The target is the Spore coat protein U/FanG domain-containing protein from Deinococcus.

Target sequence: MKQFLTTALLLSGSALAATSTGTLTINATVNASCTLASTTLNLGNYNFVSGSAGTANLAVTCNVPTLFTVTADNGQNYSGGLRMKHSTLDKYLNYTMVTTPVGFGVGAVPLVGGDFSTDVTVLVTATGAQVASAGTYTDVVTLTLEY

Starting minibinder sequence: GKNFSLADYPPKEVKKAGKYQIKELKDIMKSGDDPEFVLSSLNNAIKSLIKLIRYFKESELKEKTKEIQKVLKKTLKEIIKQLKKYKKKVQ

Co-folded model of the target and the binder:
Amino acid sequence: MKQFLTTALLLSGSALAATSTGTLTINATVNASCTLASTTLNLGNYNFVSGSAGTANLAVTCNVPTLFTVTADNGQNYSGGLRMKHSTLDKYLNYTMVTTPVGFGVGAVPLVGGDFSTDVTVLVTATGAQVASAGTYTDVVTLTLEY
Amino acid sequence: GKNFSLADYPPKEVKKAGKYQIKELKDIMKSGDDPEFVLSSLNNAIKSLIKLIRYFKESELKEKTKEIQKVLKKTLKEIIKQLKKYKKKVQ
Repeated sequence: MKQFLTTALLLSGSALAATSTGTLTINATVNASCTLASTTLNLGNYNFVSGSAGTANLAVTCNVPTLFTVTADNGQNYSGGLRMKHSTLDKYLNYTMVTTPVGFGVGAVPLVGGDFSTDVTVLVTATGAQVASAGTYTDVVTLTLEY
Repeated sequence: GKNFSLADYPPKEVKKAGKYQIKELKDIMKSGDDPEFVLSSLNNAIKSLIKLIRYFKESELKEKTKEIQKVLKKTLKEIIKQLKKYKKKVQ
């Protein structure tokens, strides 16, 4: 009965347990993703003397802080300049458009309601002294957000 | 276009973008456009920069973005200066 228990001298040595480790490297990429809100700007009544003008603010919302630029196309009725088209006649009303082309975007608003949207401001001007048939004039401009 | 978070931009590129934004705002101030449009453009830029600096300062990105925050604060200070200058001009 003596040292058959030499197995006990193999020392329940937990400190001697062999271990091996490896690593797993996990990579992911979060790209910037932004949206530009759409809106309708109503200039109201066109006055022959003073024309008509209005401003709109369009929200830019991004998932992460980002740098963006905004450009506008020539709308649907361009001919030497921006134009709105009469709803039923082949008649047009000239206008100009100005926007702020560069901004810094901020991420989505937390549930507790911080205000993290960024606005792009647009100014639309239909200048006076245009001979225009009565009626409603419309154009659609596509704004492109690059980020 | 770029797909990267602003937090990952070199501070030098953020500085270039800030200078460009200041230039565009100055051009708008000189254009003779409607004062309401000019004021909105300046105020929106200021609000955006304040939100952005706060976002970086109050997040886990604080240390990573330390130099970017410094550049944004400098850009913000200049735009505030332009707003004050414009208000004097039109008031």

Nothing here was measured: all structures and effects on binding are computed predictions.

Problem: Binder loop residue D33 rests against target L123. Summarise the predicted binding consequence of D33->Y.

Solution: Greatly enhanced binding is predicted, and this variant becomes the baseline for comparison and further mutation. Y33 covers target V98 as well as L123, a nonpolar patch that probably suits a ring better than a charge.

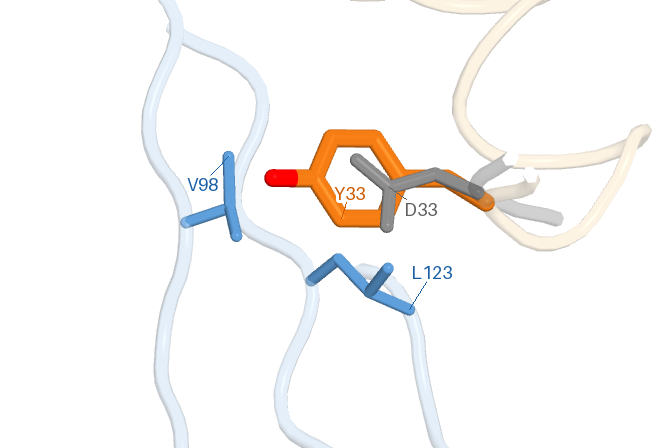
D33->Y beside target V98 and L123, with the old side chain gray, the new one orange and target residues blue. Throughout, dashed lines are the polar contacts of just the one model drawn; a bond that most other predictions lack is treated as absent in the text.

Problem: In this baseline, binder loop residue K2 has no steady target contact. Is K2->R expected to be better, worse or equivalent?

Solution: About equivalent, so the baseline stands. Arginine keeps the charge and likewise finds no lasting partner.

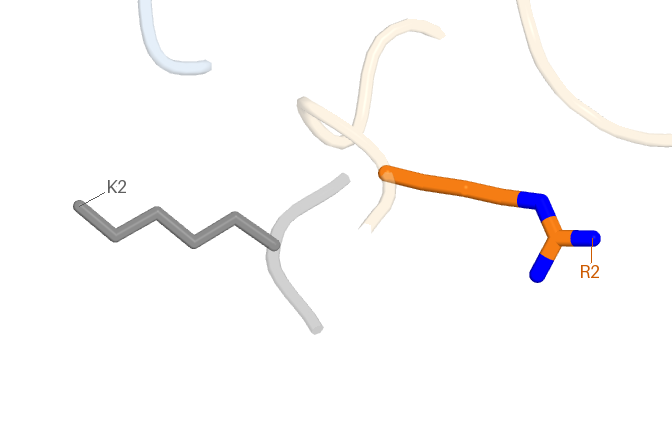
K2->R, with the old binder overlaid on the new pose and no target residue close enough to draw.

Problem: Binder loop residue L6 touches target P65, T66 and F104, with a backbone hydrogen bond to P65. Binder N44, in helix 2, hydrogen-bonds to target N57 and T121 and touches D119. How does L6->M with N44->L compare with the baseline?

Solution: It probably underperforms by far, and is dropped. The binder cannot be placed reliably. Leucine cannot form asparagine's side-chain hydrogen bonds, but either mutation could be responsible.

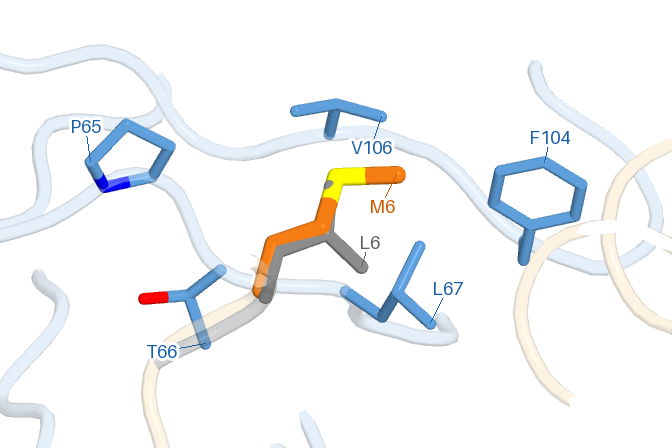
L6->M near target P65, T66, L67 and F104.

Problem: Binder E58, in helix 2, lacks a steady target contact. What is the predicted consequence of E58->Q?

Solution: Modelled binding is essentially unaltered, and E58 stays. Q58 only grazes target L111, suggesting a peripheral position.

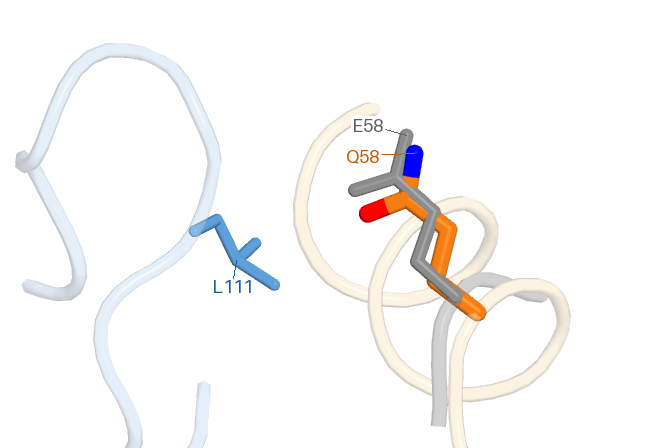
E58->Q beside target L111.

Problem: This round changes only binder L6, which lies against target P65, T66 and F104. Evaluate L6->T: better, worse or equivalent?

Solution: A far worse binder is predicted, and L6 stays. No dependable pose emerges; threonine may be too short and polar for this patch.

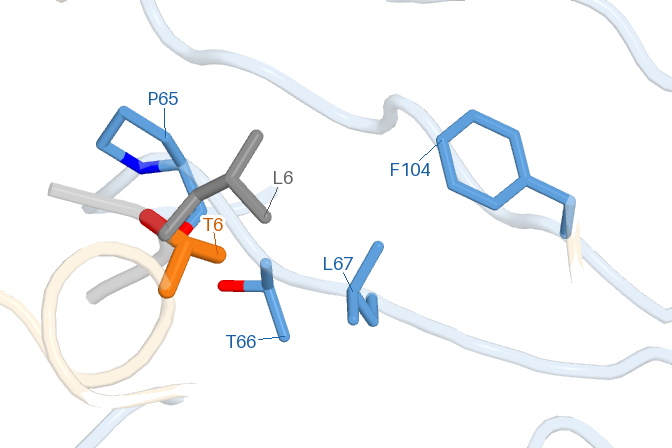
L6->T near target P65, T66, L67 and F104.

Problem: How does L6->V, at the same contact with target P65, T66 and F104, compare with the baseline?

Solution: It probably falls far short, and is set aside. V6 keeps the backbone bond and touches target P65, T66 and L67, but misses F104, while binder S5 gains a hydrogen bond to the target P65 backbone. Leucine's reach and shape seem to matter beyond hydrophobicity.

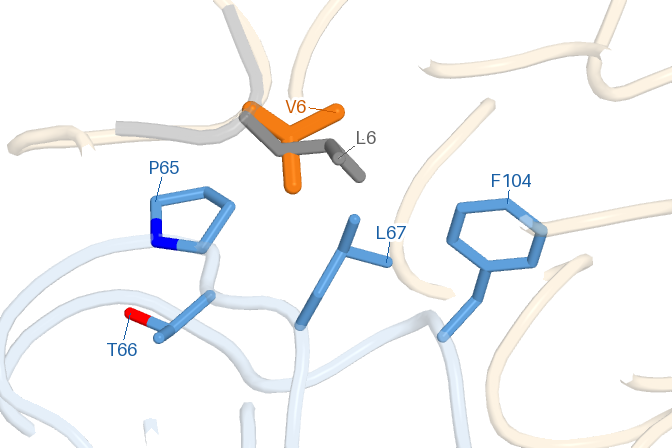
L6->V near target P65, T66, L67 and F104.

Problem: In binder helix 2, S48 hydrogen-bonds to target T118, and L52 touches target P65 and F104. Summarise the expected effect of S48->F with L52->E.

Solution: Predicted binding is greatly reduced, and neither is kept. F48 meets target V106 and T118 without the hydrogen bond, and E52 meets target P65 and V106. Elsewhere, binder L6, Q21 and N44 lose target F104, V102 and N57, respectively. Added bulk or a charge in nonpolar surroundings could be responsible.

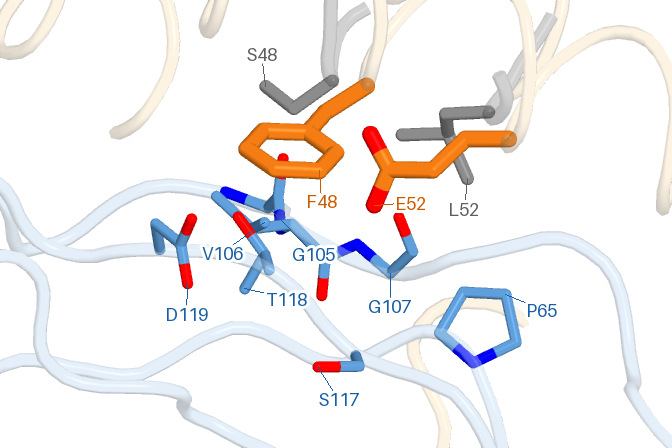
S48->F and L52->E near target P65, V106 and T118.

Problem: In binder helix 2, F37 covers target V98, T121, V122 and L123, while N44 hydrogen-bonds to target N57 and T121. Is F37->L with N44->D better, worse or equivalent?

Solution: Far worse in the prediction, so both are dropped. With no trustworthy pose, the cause is uncertain: leucine offers less surface, and aspartate might repel target D119.

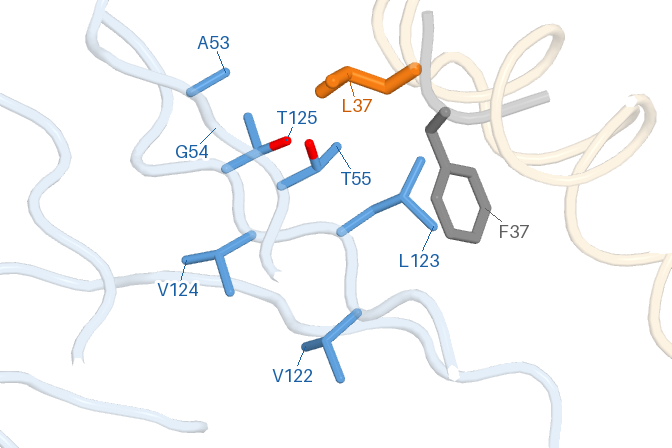
F37->L near target T55, V122 and L123.

Problem: Binder F56, in helix 2, leans on target P65. Evaluate F56->I against the baseline.

Solution: It probably underperforms by a wide margin, and F56 stays. The complex is too uncertain to show new contacts, but aromatic rings often stack well on proline, which isoleucine cannot mimic.

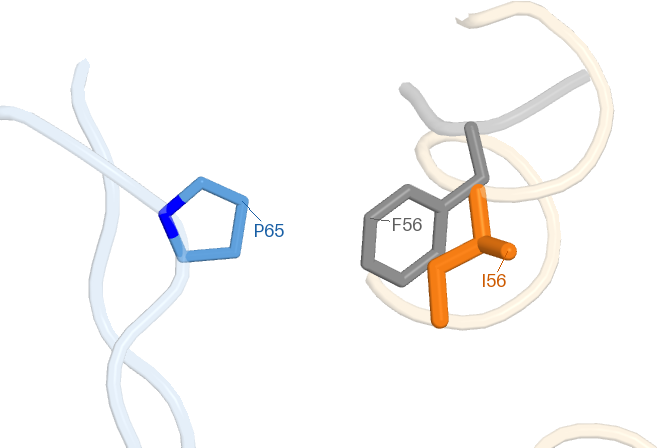
F56->I beside target P65.

Problem: In the binder's loops, F4 brushes target T29, N31 and A32, and D34 brushes target T55 and L123. Summarise the predicted consequence of F4->K with D34->P.

Solution: Enhanced binding is predicted, and both join the baseline. K4 only skims target A32, P65 and T66, while P34 settles against target L123 and binder S48 against target T118. Proline may steady its loop and lysine may suit an exposed site, but their contributions cannot be separated.

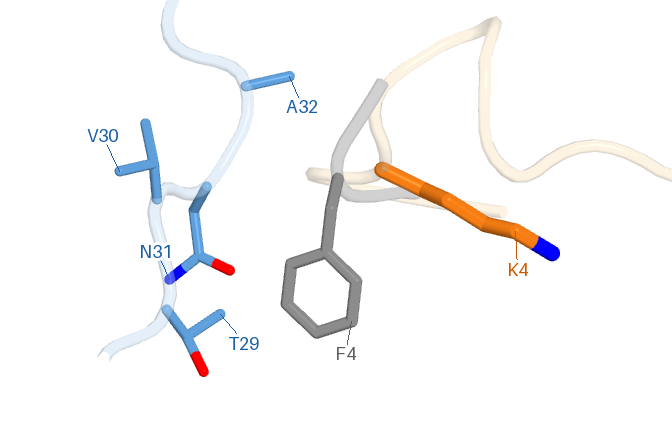
F4->K near target T29, N31 and A32.

Problem: Binder Q21, in helix 1, touches target F104. Evaluate Q21->L: better, worse or equivalent?

Solution: A worse binder is expected, so Q21 stays. L21 adds target P101, and binder K4 gains a backbone bond to target T66. However, binder S5 leaves target V64 and binder N44 loses its bond to target N57, perhaps outweighing those gains.

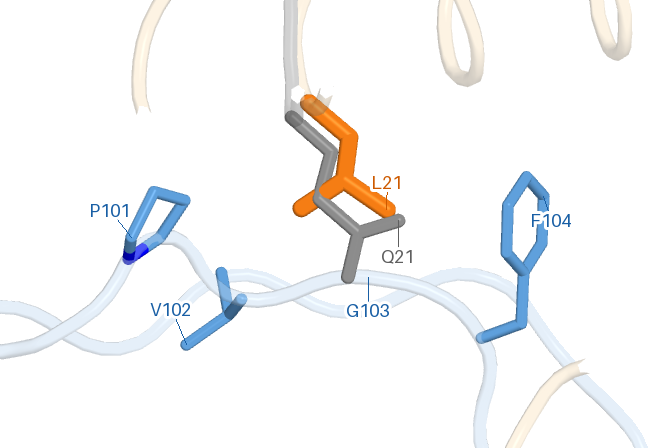
Q21->L near target P101, V102 and F104.

Problem: Binder loop residue Y9 touches target L67, and binder L49, in helix 2, touches target F104. How does Y9->Q with L49->K compare with the baseline?

Solution: It probably underperforms, and is not kept. Q9 still reaches target L67, but K49 merely grazes target V106, and binder L6 also loses target F104. Poorer nonpolar cover of that ring is a plausible cause, though neither mutation is tested alone.

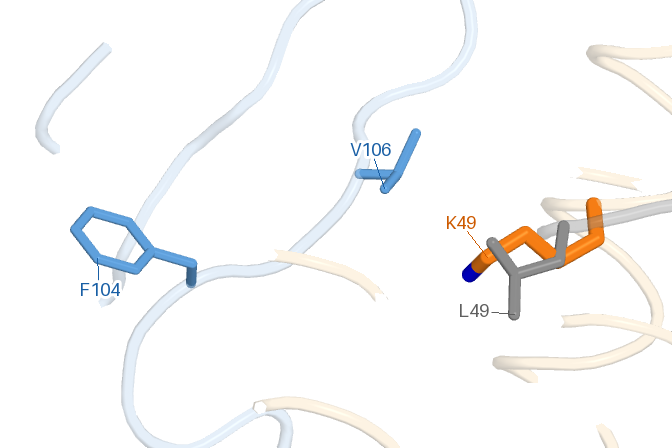
L49->K near target F104 and V106.

Problem: Binder loop residue N3 forms backbone hydrogen bonds with target A32 and Y147. Summarise the expected effect of N3->K.

Solution: Predicted binding is about unaltered, and N3 stays. K3 keeps both bonds, presumably because they need no particular side chain, and also rests against target Y147.

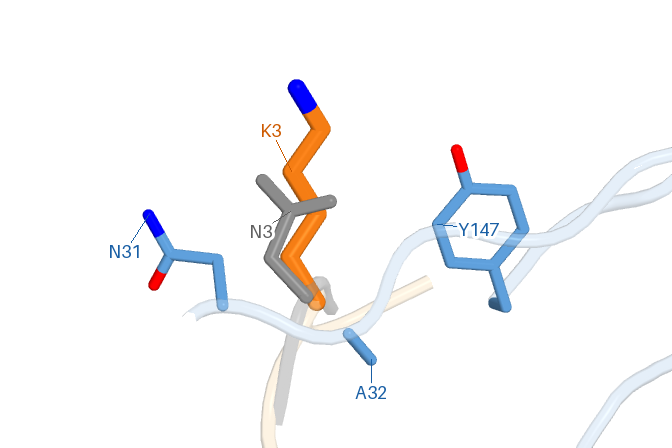
N3->K near target N31, A32 and Y147.

Problem: Binder loop residue Y33 covers target V98 and L123. Is Y33->M better, worse or equivalent?

Solution: Far worse, as computed, so Y33 stays. M33 touches the same pair, while binder S48 loses its hydrogen bond and packing with target T118. A flat ring may fit better, but the local contacts do not explain so large a drop.

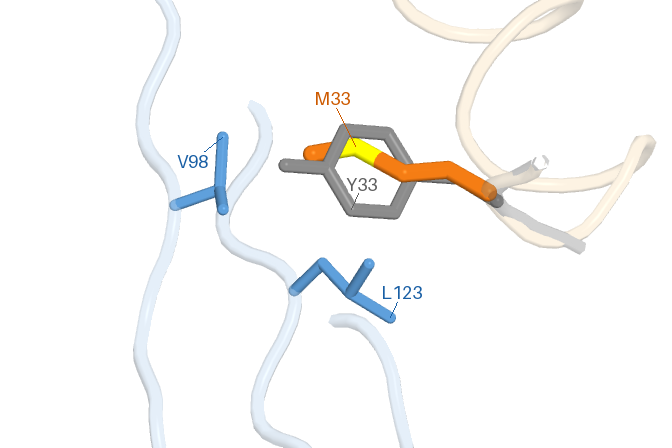
Y33->M beside target V98 and L123.

Problem: Binder loop residue S5 sits against target V64. Evaluate S5->G against the baseline.

Solution: It probably underperforms, and is discarded. G5 only brushes target A32, V64, P65 and T66. Binder K4 gains a backbone bond to target T66, but binder N44 leaves target D119. Glycine may make the loop too flexible.

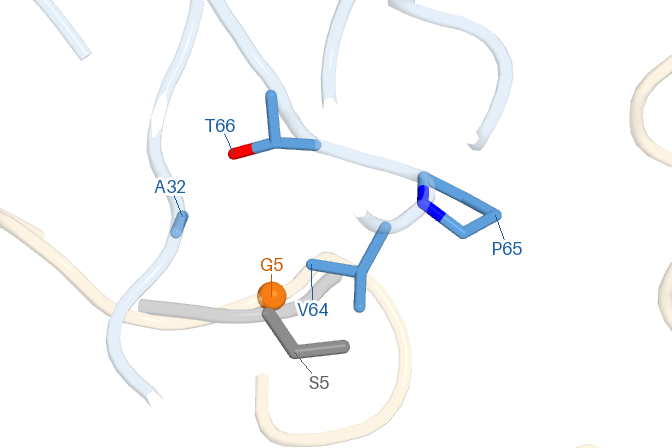
S5->G near target A32, V64, P65 and T66.

Problem: Binder N3 bonds through its backbone to target A32 and Y147, and binder A17, in helix 1, touches target L67 and F104. Summarise the predicted consequence of N3->V with A17->V.

Solution: Sharply reduced binding is predicted, and neither is kept. V3 loses the bond to target Y147, while V17 keeps both partners. Branched side chains might distort the loop or crowd the helix, despite new contacts from binder L6 and R54 to target L67 and V112, respectively.

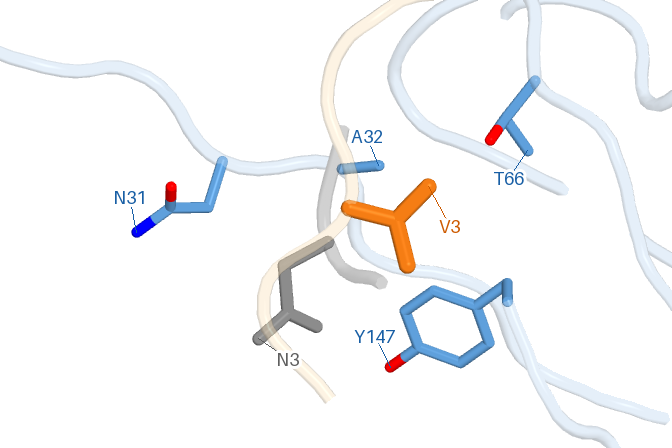
N3->V near target N31, A32 and Y147.

Problem: Binder L6 nestles against target P65, T66 and F104. Evaluate L6->E: better, worse or equivalent?

Solution: A far worse binder is predicted, and L6 stays. No reliable placement is found; burying a carboxylate on this largely nonpolar patch is probably costly.

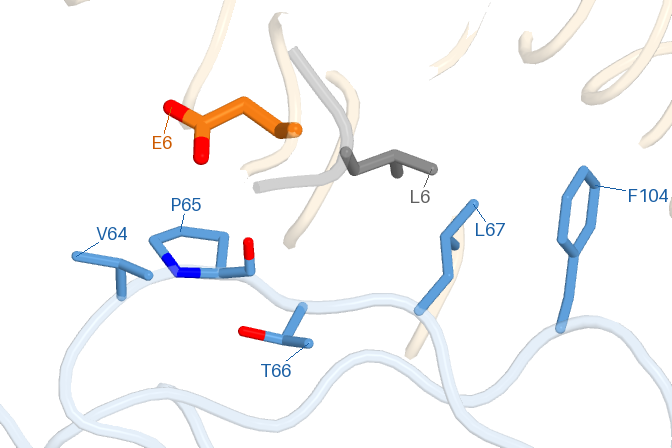
L6->E near target P65, T66 and F104.

Problem: Binder N3 pairs with the backbone of target A32 and Y147, and binder S5 touches target V64. How does N3->M with S5->W compare with the baseline?

Solution: It probably trails far behind, and is dropped. W5 lies on target V64 and P65, but M3 loses both backbone bonds and binder N44 leaves target D119. Either mutation may push the loop out of alignment.

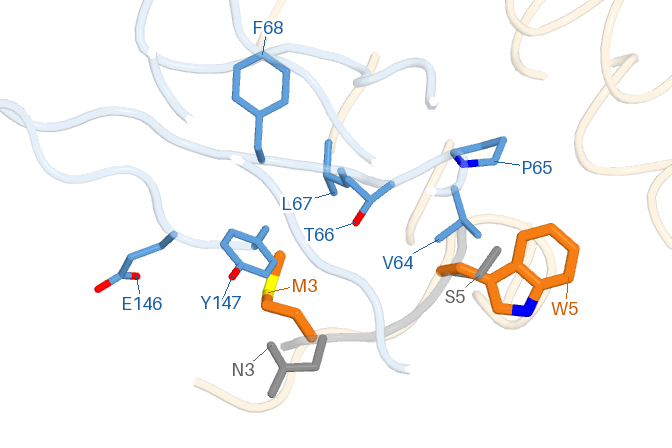
N3->M and S5->W near target V64, P65 and Y147.

Problem: Binder L52, in helix 2, contacts target P65 and F104. Summarise the expected effect of L52->V.

Solution: Enhanced binding is predicted, and V52 joins the baseline. It keeps target P65 and trades F104 for V106, although binder S5 leaves target V64 and binder S48 loses its bond to target T118. E52 had the same partners in an earlier round, so valine's compact, nonpolar shape may be what helps.

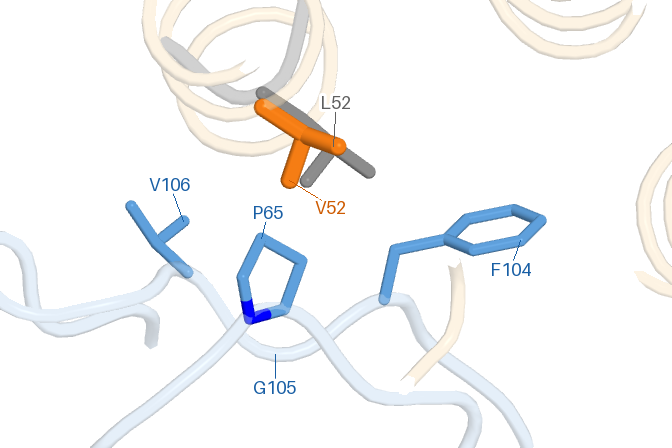
L52->V near target P65, F104 and V106.

The best design overall carries F4->K, D33->Y, D34->P and L52->V, and is predicted to bind far better than the start, with a confidently modelled interface.

Final sequence: GKNKSLADYPPKEVKKAGKYQIKELKDIMKSGYPPEFVLSSLNNAIKSLIKVIRYFKESELKEKTKEIQKVLKKTLKEIIKQLKKYKKKVQ

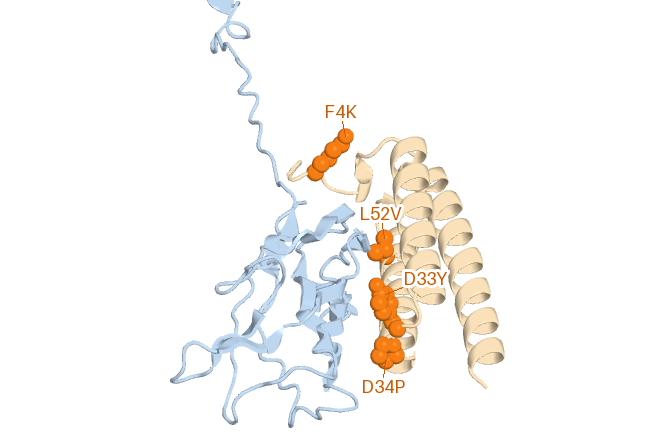
The final complex, with the target pale blue, the binder pale orange and side chains that differ from the start as orange spheres.

The predictions favor well-fitted nonpolar cover of two target patches. Around target P65, F104 and V106, they prefer a binder with leucine at 6, valine at 52 and phenylalanine at 56. At target V98 and L123, they prefer tyrosine at binder position 33 over aspartate or methionine. Binder P34, F37 and L49 also appear to suit these patches, though that evidence comes only from paired mutations.

The favored designs also keep polar links: backbone bonds from binder position 3 to target A32 and Y147, where asparagine or lysine serves, and hydrogen bonds from binder N44 to target N57 and T121. On the binder, the predictions argue against shorter or charged residues at 6, glycine at 5 and leucine at 21. Less certainly, they discourage bulk at 5 or 48, replacing N44, and charge at 49 or 52.